Designing a nanobody against a GspE N-terminal domain

How does a binder grip a surface where greasy methionines, isoleucines and tyrosines lie beside charged side chains? It must cover the hydrophobic patches without leaving polar groups buried and unpaired. Our target is a type II secretion system GspE N-terminal domain-containing protein from a Planctomycetota bacterium. Every structure here is computed, and each edit's effect is inferred from those predictions, without measurement.

The target: MSSFNRTPRPKLGEILIDMGLVTEEQVQQALGVQETTKETLGSIMVDMGCLSDSDFTRTLVMEYQLPYIILENYELDEELASLLSAEFLHSHKLLPFDRIGDTLLCAVTEVPREEILEEITRQTGCKPGLYAASLSEVNRYLSHLAPLKQQVPAEAVDQS

The starting nanobody: QVQLVESGGGLVQAGGSLRLSCAASGRVNSDNDMGWFRQAPGKERESVAAIFAIDGKTHYADSVKGRFTISRDNSKNTVYLQMNSLKPEDTAVYYCAALVPPERRPAIFQLYWGQGTQVTVSS

Numbering runs sequentially along each chain, without an antibody scheme. The nanobody's framework and CDR2 meet the target around Met62, while CDR3 follows the stretch from Gln65 to Tyr74. Each variant is built on, and compared with, the best design so far.

Suppose we can only afford edits that improve binding. Does L99P/Q110P qualify? Prediction: no, binding falls sharply. In CDR3, Leu99 rests on target Val61 and Gln110 on target Pro67. The variant cannot be placed reliably, so its contacts are unknown. Proline restricts the backbone and lacks an amide hydrogen, which may distort the loop.

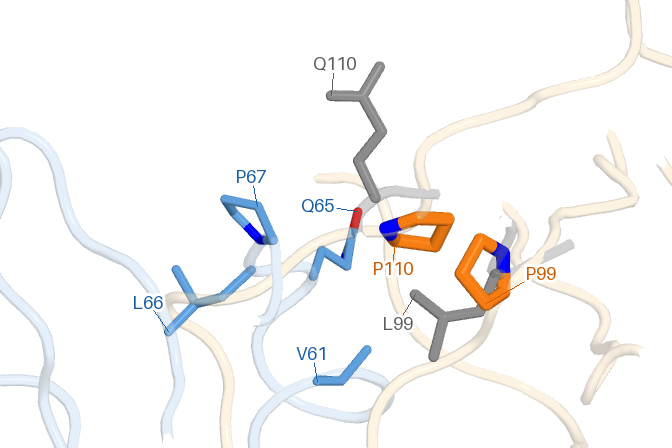
L99P/Q110P laid onto the earlier pose near target Val61 and Pro67, with old side chains gray, new ones orange and target residues blue. In every panel, a dashed line is a polar contact in that particular model; the discussion ignores those that don't recur across predictions.

Does R105H/L111F sacrifice binding strength? Prediction: no, strength improves, and both edits are carried forward. In CDR3, Leu111 meets only target Gln65, whereas phenylalanine also reaches Val61 and Leu66. Position 105 trades glancing contact with target Ile100 and Tyr131 for a brush with Tyr74. The ring's broader hydrophobic coverage is the likelier explanation, though neither edit is tested alone.

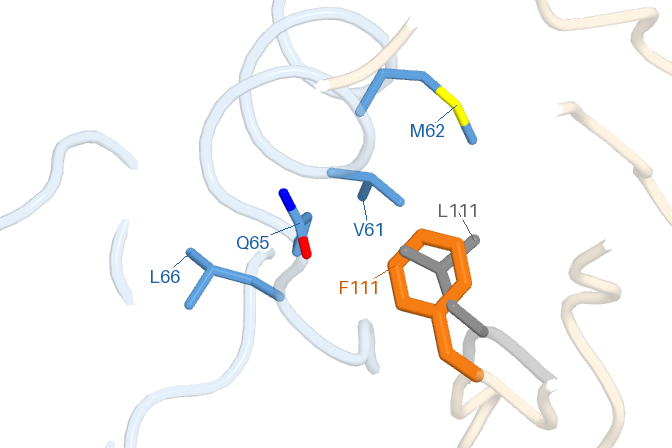
L111F beside target Val61, Met62, Gln65 and Leu66.

Is binding preserved in the I108V/F111L variant? Prediction: no, it is greatly reduced. Valine keeps the contacts of CDR3's Ile108 with target Ile69, Tyr74 and Tyr131. Leucine at 111 gives up target Val61 and Leu66, lying against Met62 and Gln65. Both side chains shrink, so looser packing at either could be responsible.

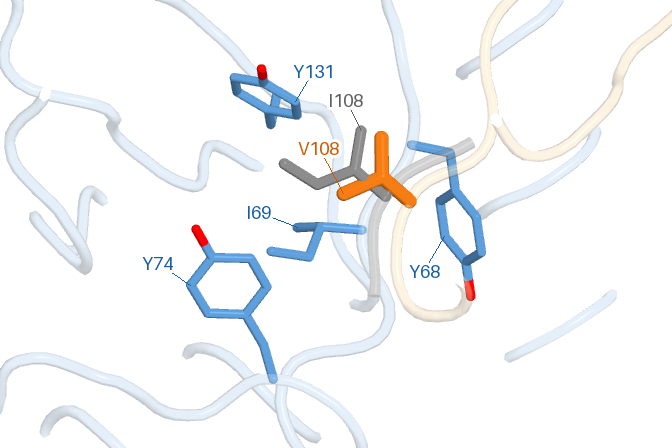
I108V beside target Ile69, Tyr74 and Tyr131.

What affinity change do we expect from D33E/A107T? Prediction: a large decrease. CDR1's Asp33 has no lasting contact, and glutamate only grazes target Arg58. CDR3's Ala107 hydrogen-bonds backbone to backbone with target Ile70 and nestles against Asn73 and Tyr74. Threonine keeps the bond but loses Tyr74, perhaps because its branch fits poorly.

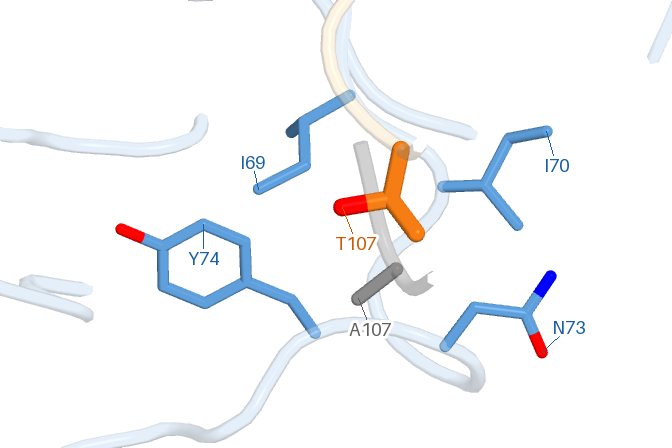
A107T beside target Ile70, Asn73 and Tyr74.

What does I54E/P102T do to the interaction? Prediction: it tightens it, and both edits join the best design so far. CDR2's Ile54 hardly reaches target Arg58, but glutamate forms a salt bridge with it. CDR3's position 102 has no lasting contact before or after. Charge pairing plausibly explains the gain, although removing proline could also help the loop.

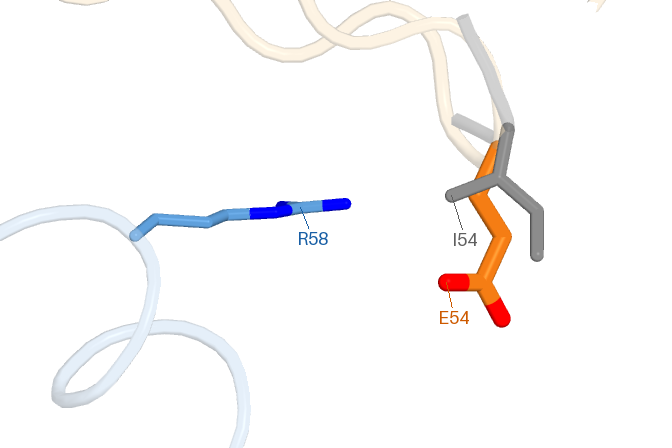
I54E beside target Arg58.

If only gains count, does A107Q/F111T qualify? Prediction: no, binding drops steeply. Gln107 adds a hydrogen bond to the backbone of target Asn73. Thr111, however, only skims target Val61, where phenylalanine now covers Val61, Met62 and Gln65. The framework's Phe37 and Arg45 also lose contacts with Gln65. The new bond apparently cannot offset lost packing or possible crowding.

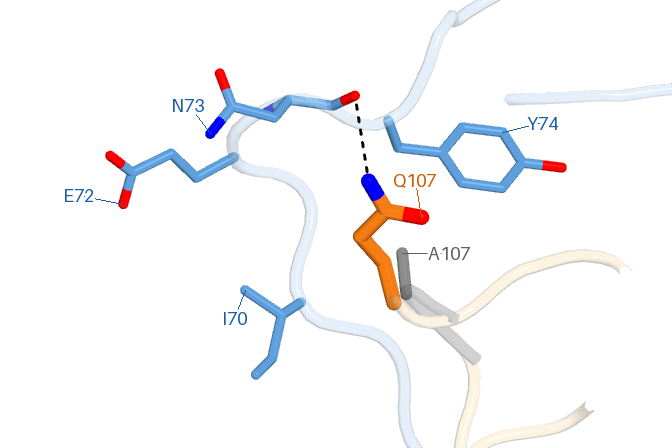
A107Q beside target Ile70, Asn73 and Tyr74.

Does H105R/A107G cost binding strength? Prediction: no, strength is preserved, with no gain to carry forward. Like histidine, Arg105 lies on target Tyr74, and it adds Ile100 and a hydrogen bond to Tyr131. Gly107 retains the backbone bond to target Ile70 but loses the side-chain packing. Either these changes cancel or neither matters much.

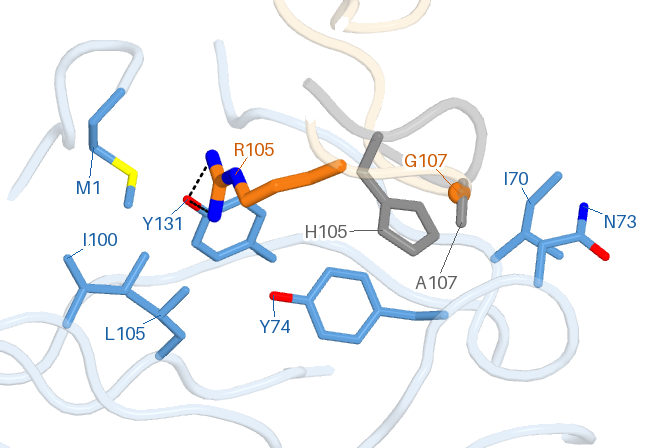
A107G and H105R beside target Ile70, Tyr74, Ile100 and Tyr131.

Does binding survive H105R/F109H? Prediction: yes, essentially unchanged. At CDR3 position 109, histidine keeps phenylalanine's backbone bond to target Tyr68 and its packing on Tyr68 and Ile70. Arg105 gains a salt bridge to target Asp98, while the binder's Glu54 loses its bridge to Arg58. Extra contacts at 105 again bring no net benefit.

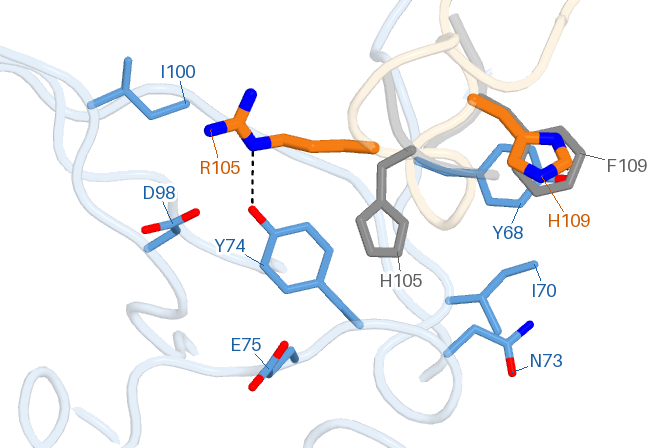
F109H and H105R beside target Tyr68, Ile70, Tyr74 and Asp98.

How should affinity change with F109E/F111W? Prediction: hardly at all. Glu109 loses target Ile70 but retains the backbone bond and packing with Tyr68. Trp111 covers the same patch as phenylalanine and adds hydrogen bonds to the backbone of target Val61 and Leu66. Another large aromatic seems suitable here, though it may mask a cost at 109.

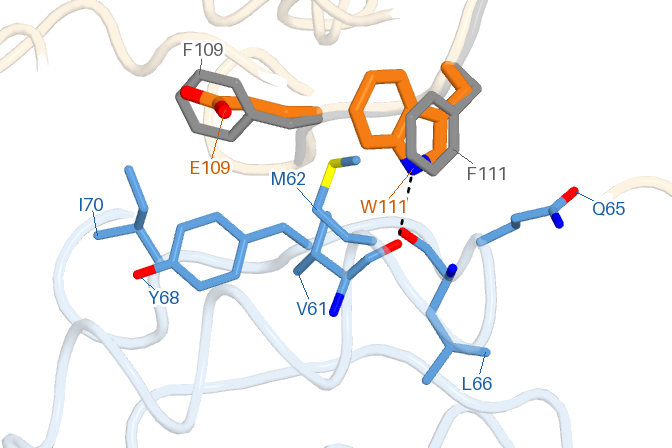
F111W and F109E beside target Val61, Met62, Gln65, Leu66 and Tyr68.

What happens to the interaction with A107V/F111R? Prediction: it loosens greatly. Val107 keeps alanine's contacts and also presses on target Ile70. Arg111 hydrogen-bonds to the backbone of target Val61 but abandons Met62 and Gln65. A flexible, charged chain probably replaces the ring poorly, and valine may be too bulky.

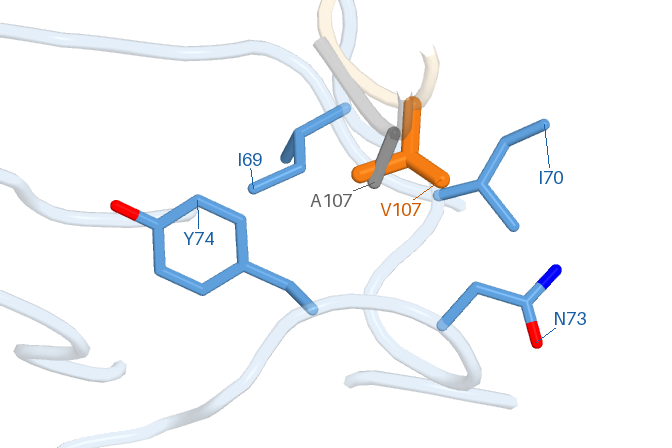
A107V beside target Ile70, Asn73 and Tyr74.

On a budget that covers only improvements, does D55G/F109M qualify? Prediction: no, binding goes down. The binder's Asp55, in CDR2, now forms a salt bridge with target Arg58, which glycine cannot maintain. Met109 reproduces phenylalanine's contacts with target Tyr68 and Ile70, so suspicion falls on the missing charge.

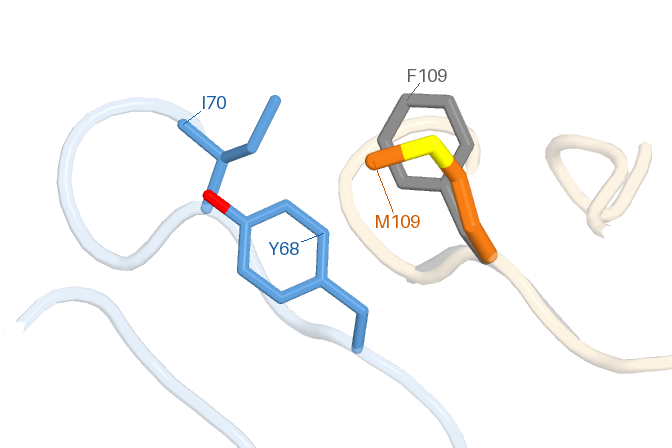
F109M beside target Tyr68 and Ile70.

Does A50P/F52L give up binding strength? Prediction: yes, strength declines. In CDR2, proline at 50 touches target Met62 as alanine does. Phe52 spans target Arg58 and Met62, but leucine reaches only Arg58, and the binder's Asp33 replaces its Asp55 in bridging to that arginine. Aromatic rings pair well with both methionine and arginine, which may explain the loss.

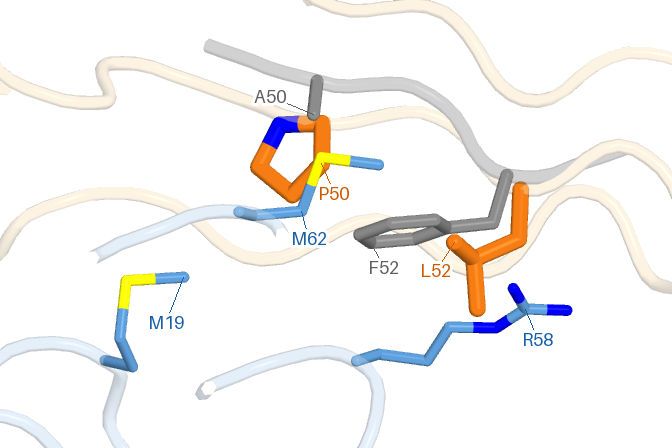
F52L and A50P beside target Met19, Arg58 and Met62.

Is binding maintained with F52P/A107M? Prediction: no, it is much weaker. Pro52 also lets go of target Met62, and the binder's Lys57 loses its salt bridge to target Asp55. Met107 keeps alanine's contacts and adds packing on target Ile70. Every enlargement at 107 has accompanied a large predicted drop, though always alongside another edit.

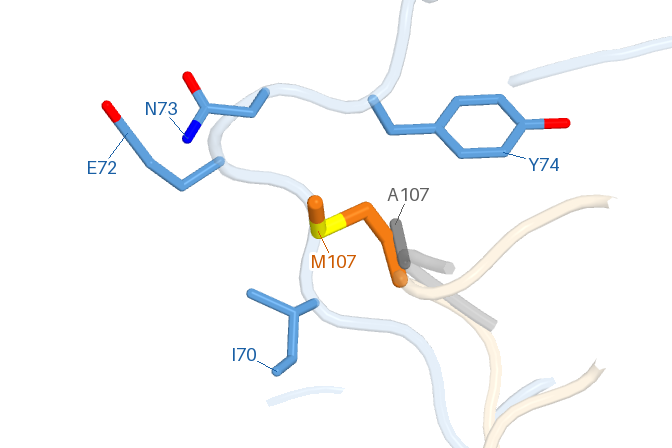
A107M beside target Ile70, Asn73 and Tyr74.

What is the expected affinity change for D55N/F109D? Prediction: a large decrease. Neutral Asn55 loses the bridge to target Arg58, although the binder's Asp33 forms one. Asp109 holds target Tyr68 but loses Ile70, just as glutamate does without apparent harm. That points toward position 55, though the shorter aspartate may bring its charge too near the hydrophobic surface.

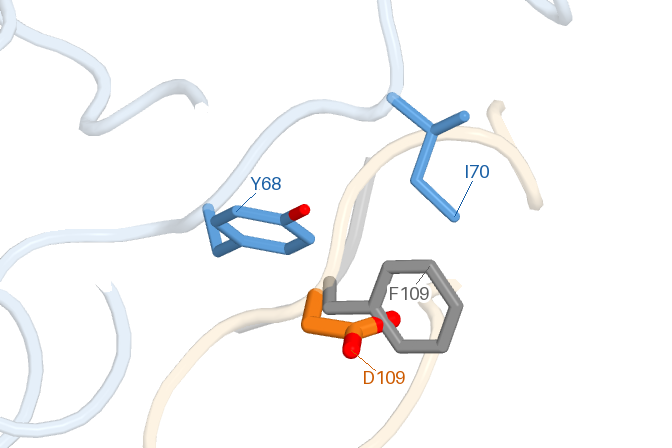
F109D beside target Tyr68 and Ile70.

What does D55N/I108R do to the interaction? Prediction: it loosens it considerably. Asn55 swaps the Arg58 bridge for a hydrogen bond to target Asp55. Arg108 touches target Ile69, Tyr74 and Tyr131 like isoleucine, but puts a charge among largely hydrophobic neighbors. Both edits could contribute.

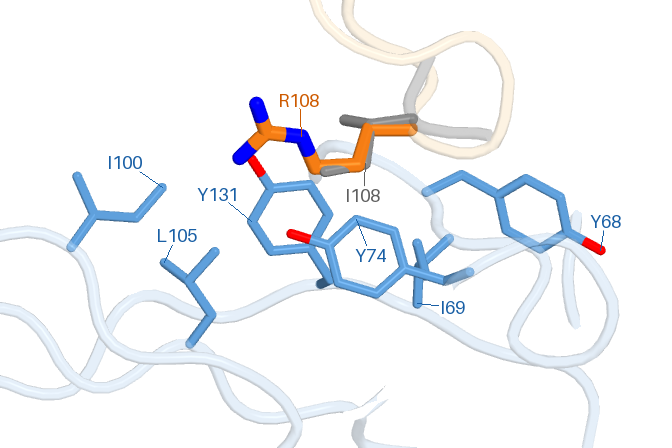
I108R beside target Ile69, Tyr74 and Tyr131.

If we pay only for stronger binding, does F52Y/F109M qualify? Prediction: no, binding is flat. Tyr52 preserves the ring's contacts with target Arg58 and Met62, although the binder's Glu54 loses its bridge. Met109 again keeps target Tyr68 and Ile70. Its tolerance here suggests that D55G causes the earlier decline.

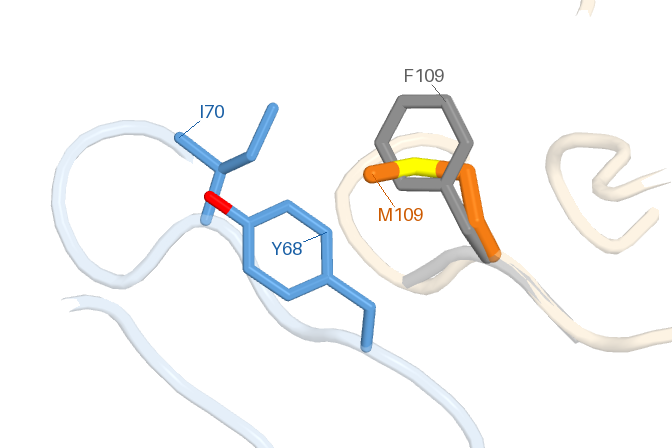
F109M beside target Tyr68 and Ile70.

Does E54D/H105N sacrifice strength? Prediction: no, strength holds without improving. Asp54 keeps the salt bridge to target Arg58, and Asn105 takes histidine's place on target Tyr74. Either acid length appears to serve at 54, and position 105 seems permissive.

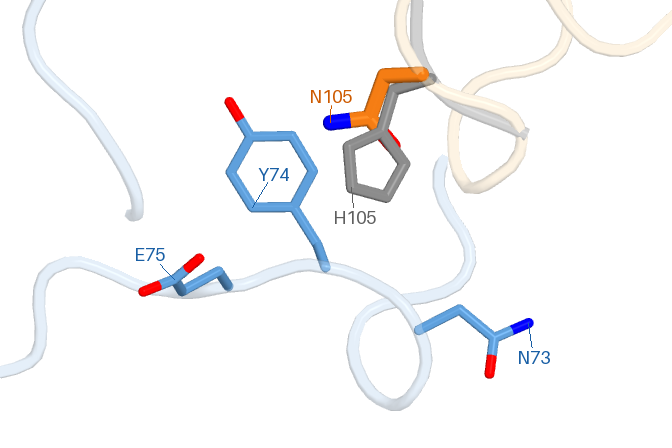
H105N beside target Asn73, Tyr74 and Glu75.

The best design overall carries I54E/P102T/R105H/L111F. It has a confidently modelled interface and is predicted to bind far better than the start.

Its sequence: QVQLVESGGGLVQAGGSLRLSCAASGRVNSDNDMGWFRQAPGKERESVAAIFAEDGKTHYADSVKGRFTISRDNSKNTVYLQMNSLKPEDTAVYYCAALVPTERHPAIFQFYWGQGTQVTVSS

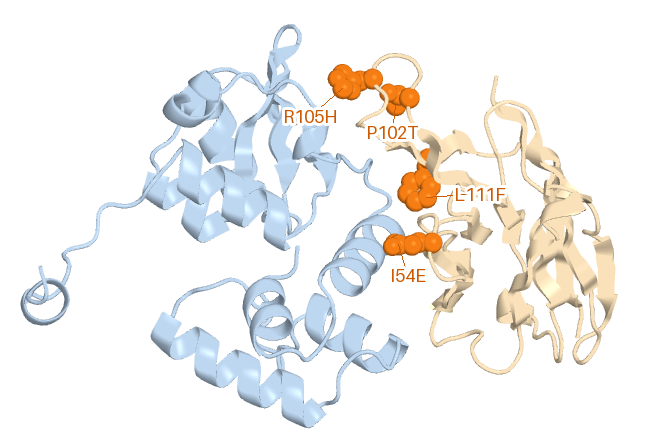
The final complex, with the target pale blue, the binder pale orange and side chains changed from the start as orange spheres.

So what does this target want? Allowing that the edits come in pairs, the predictions favor a large aromatic at binder position 111, over target Val61, Met62 and Gln65, and another at 52, across Arg58 and Met62. They favor acids at binder positions 54 and 55, facing target Arg58. CDR3 does best with a small residue at 107 and isoleucine at 108, keeping its backbone bonds to target Ile70 and Tyr68. Binder positions 105 and 109 accept varied side chains, with aspartate at 109 in doubt. The predictions discourage bulk at 107, valine or arginine at 108, losing either aromatic ring, neutralizing 55, and placing prolines together at 99 and 110.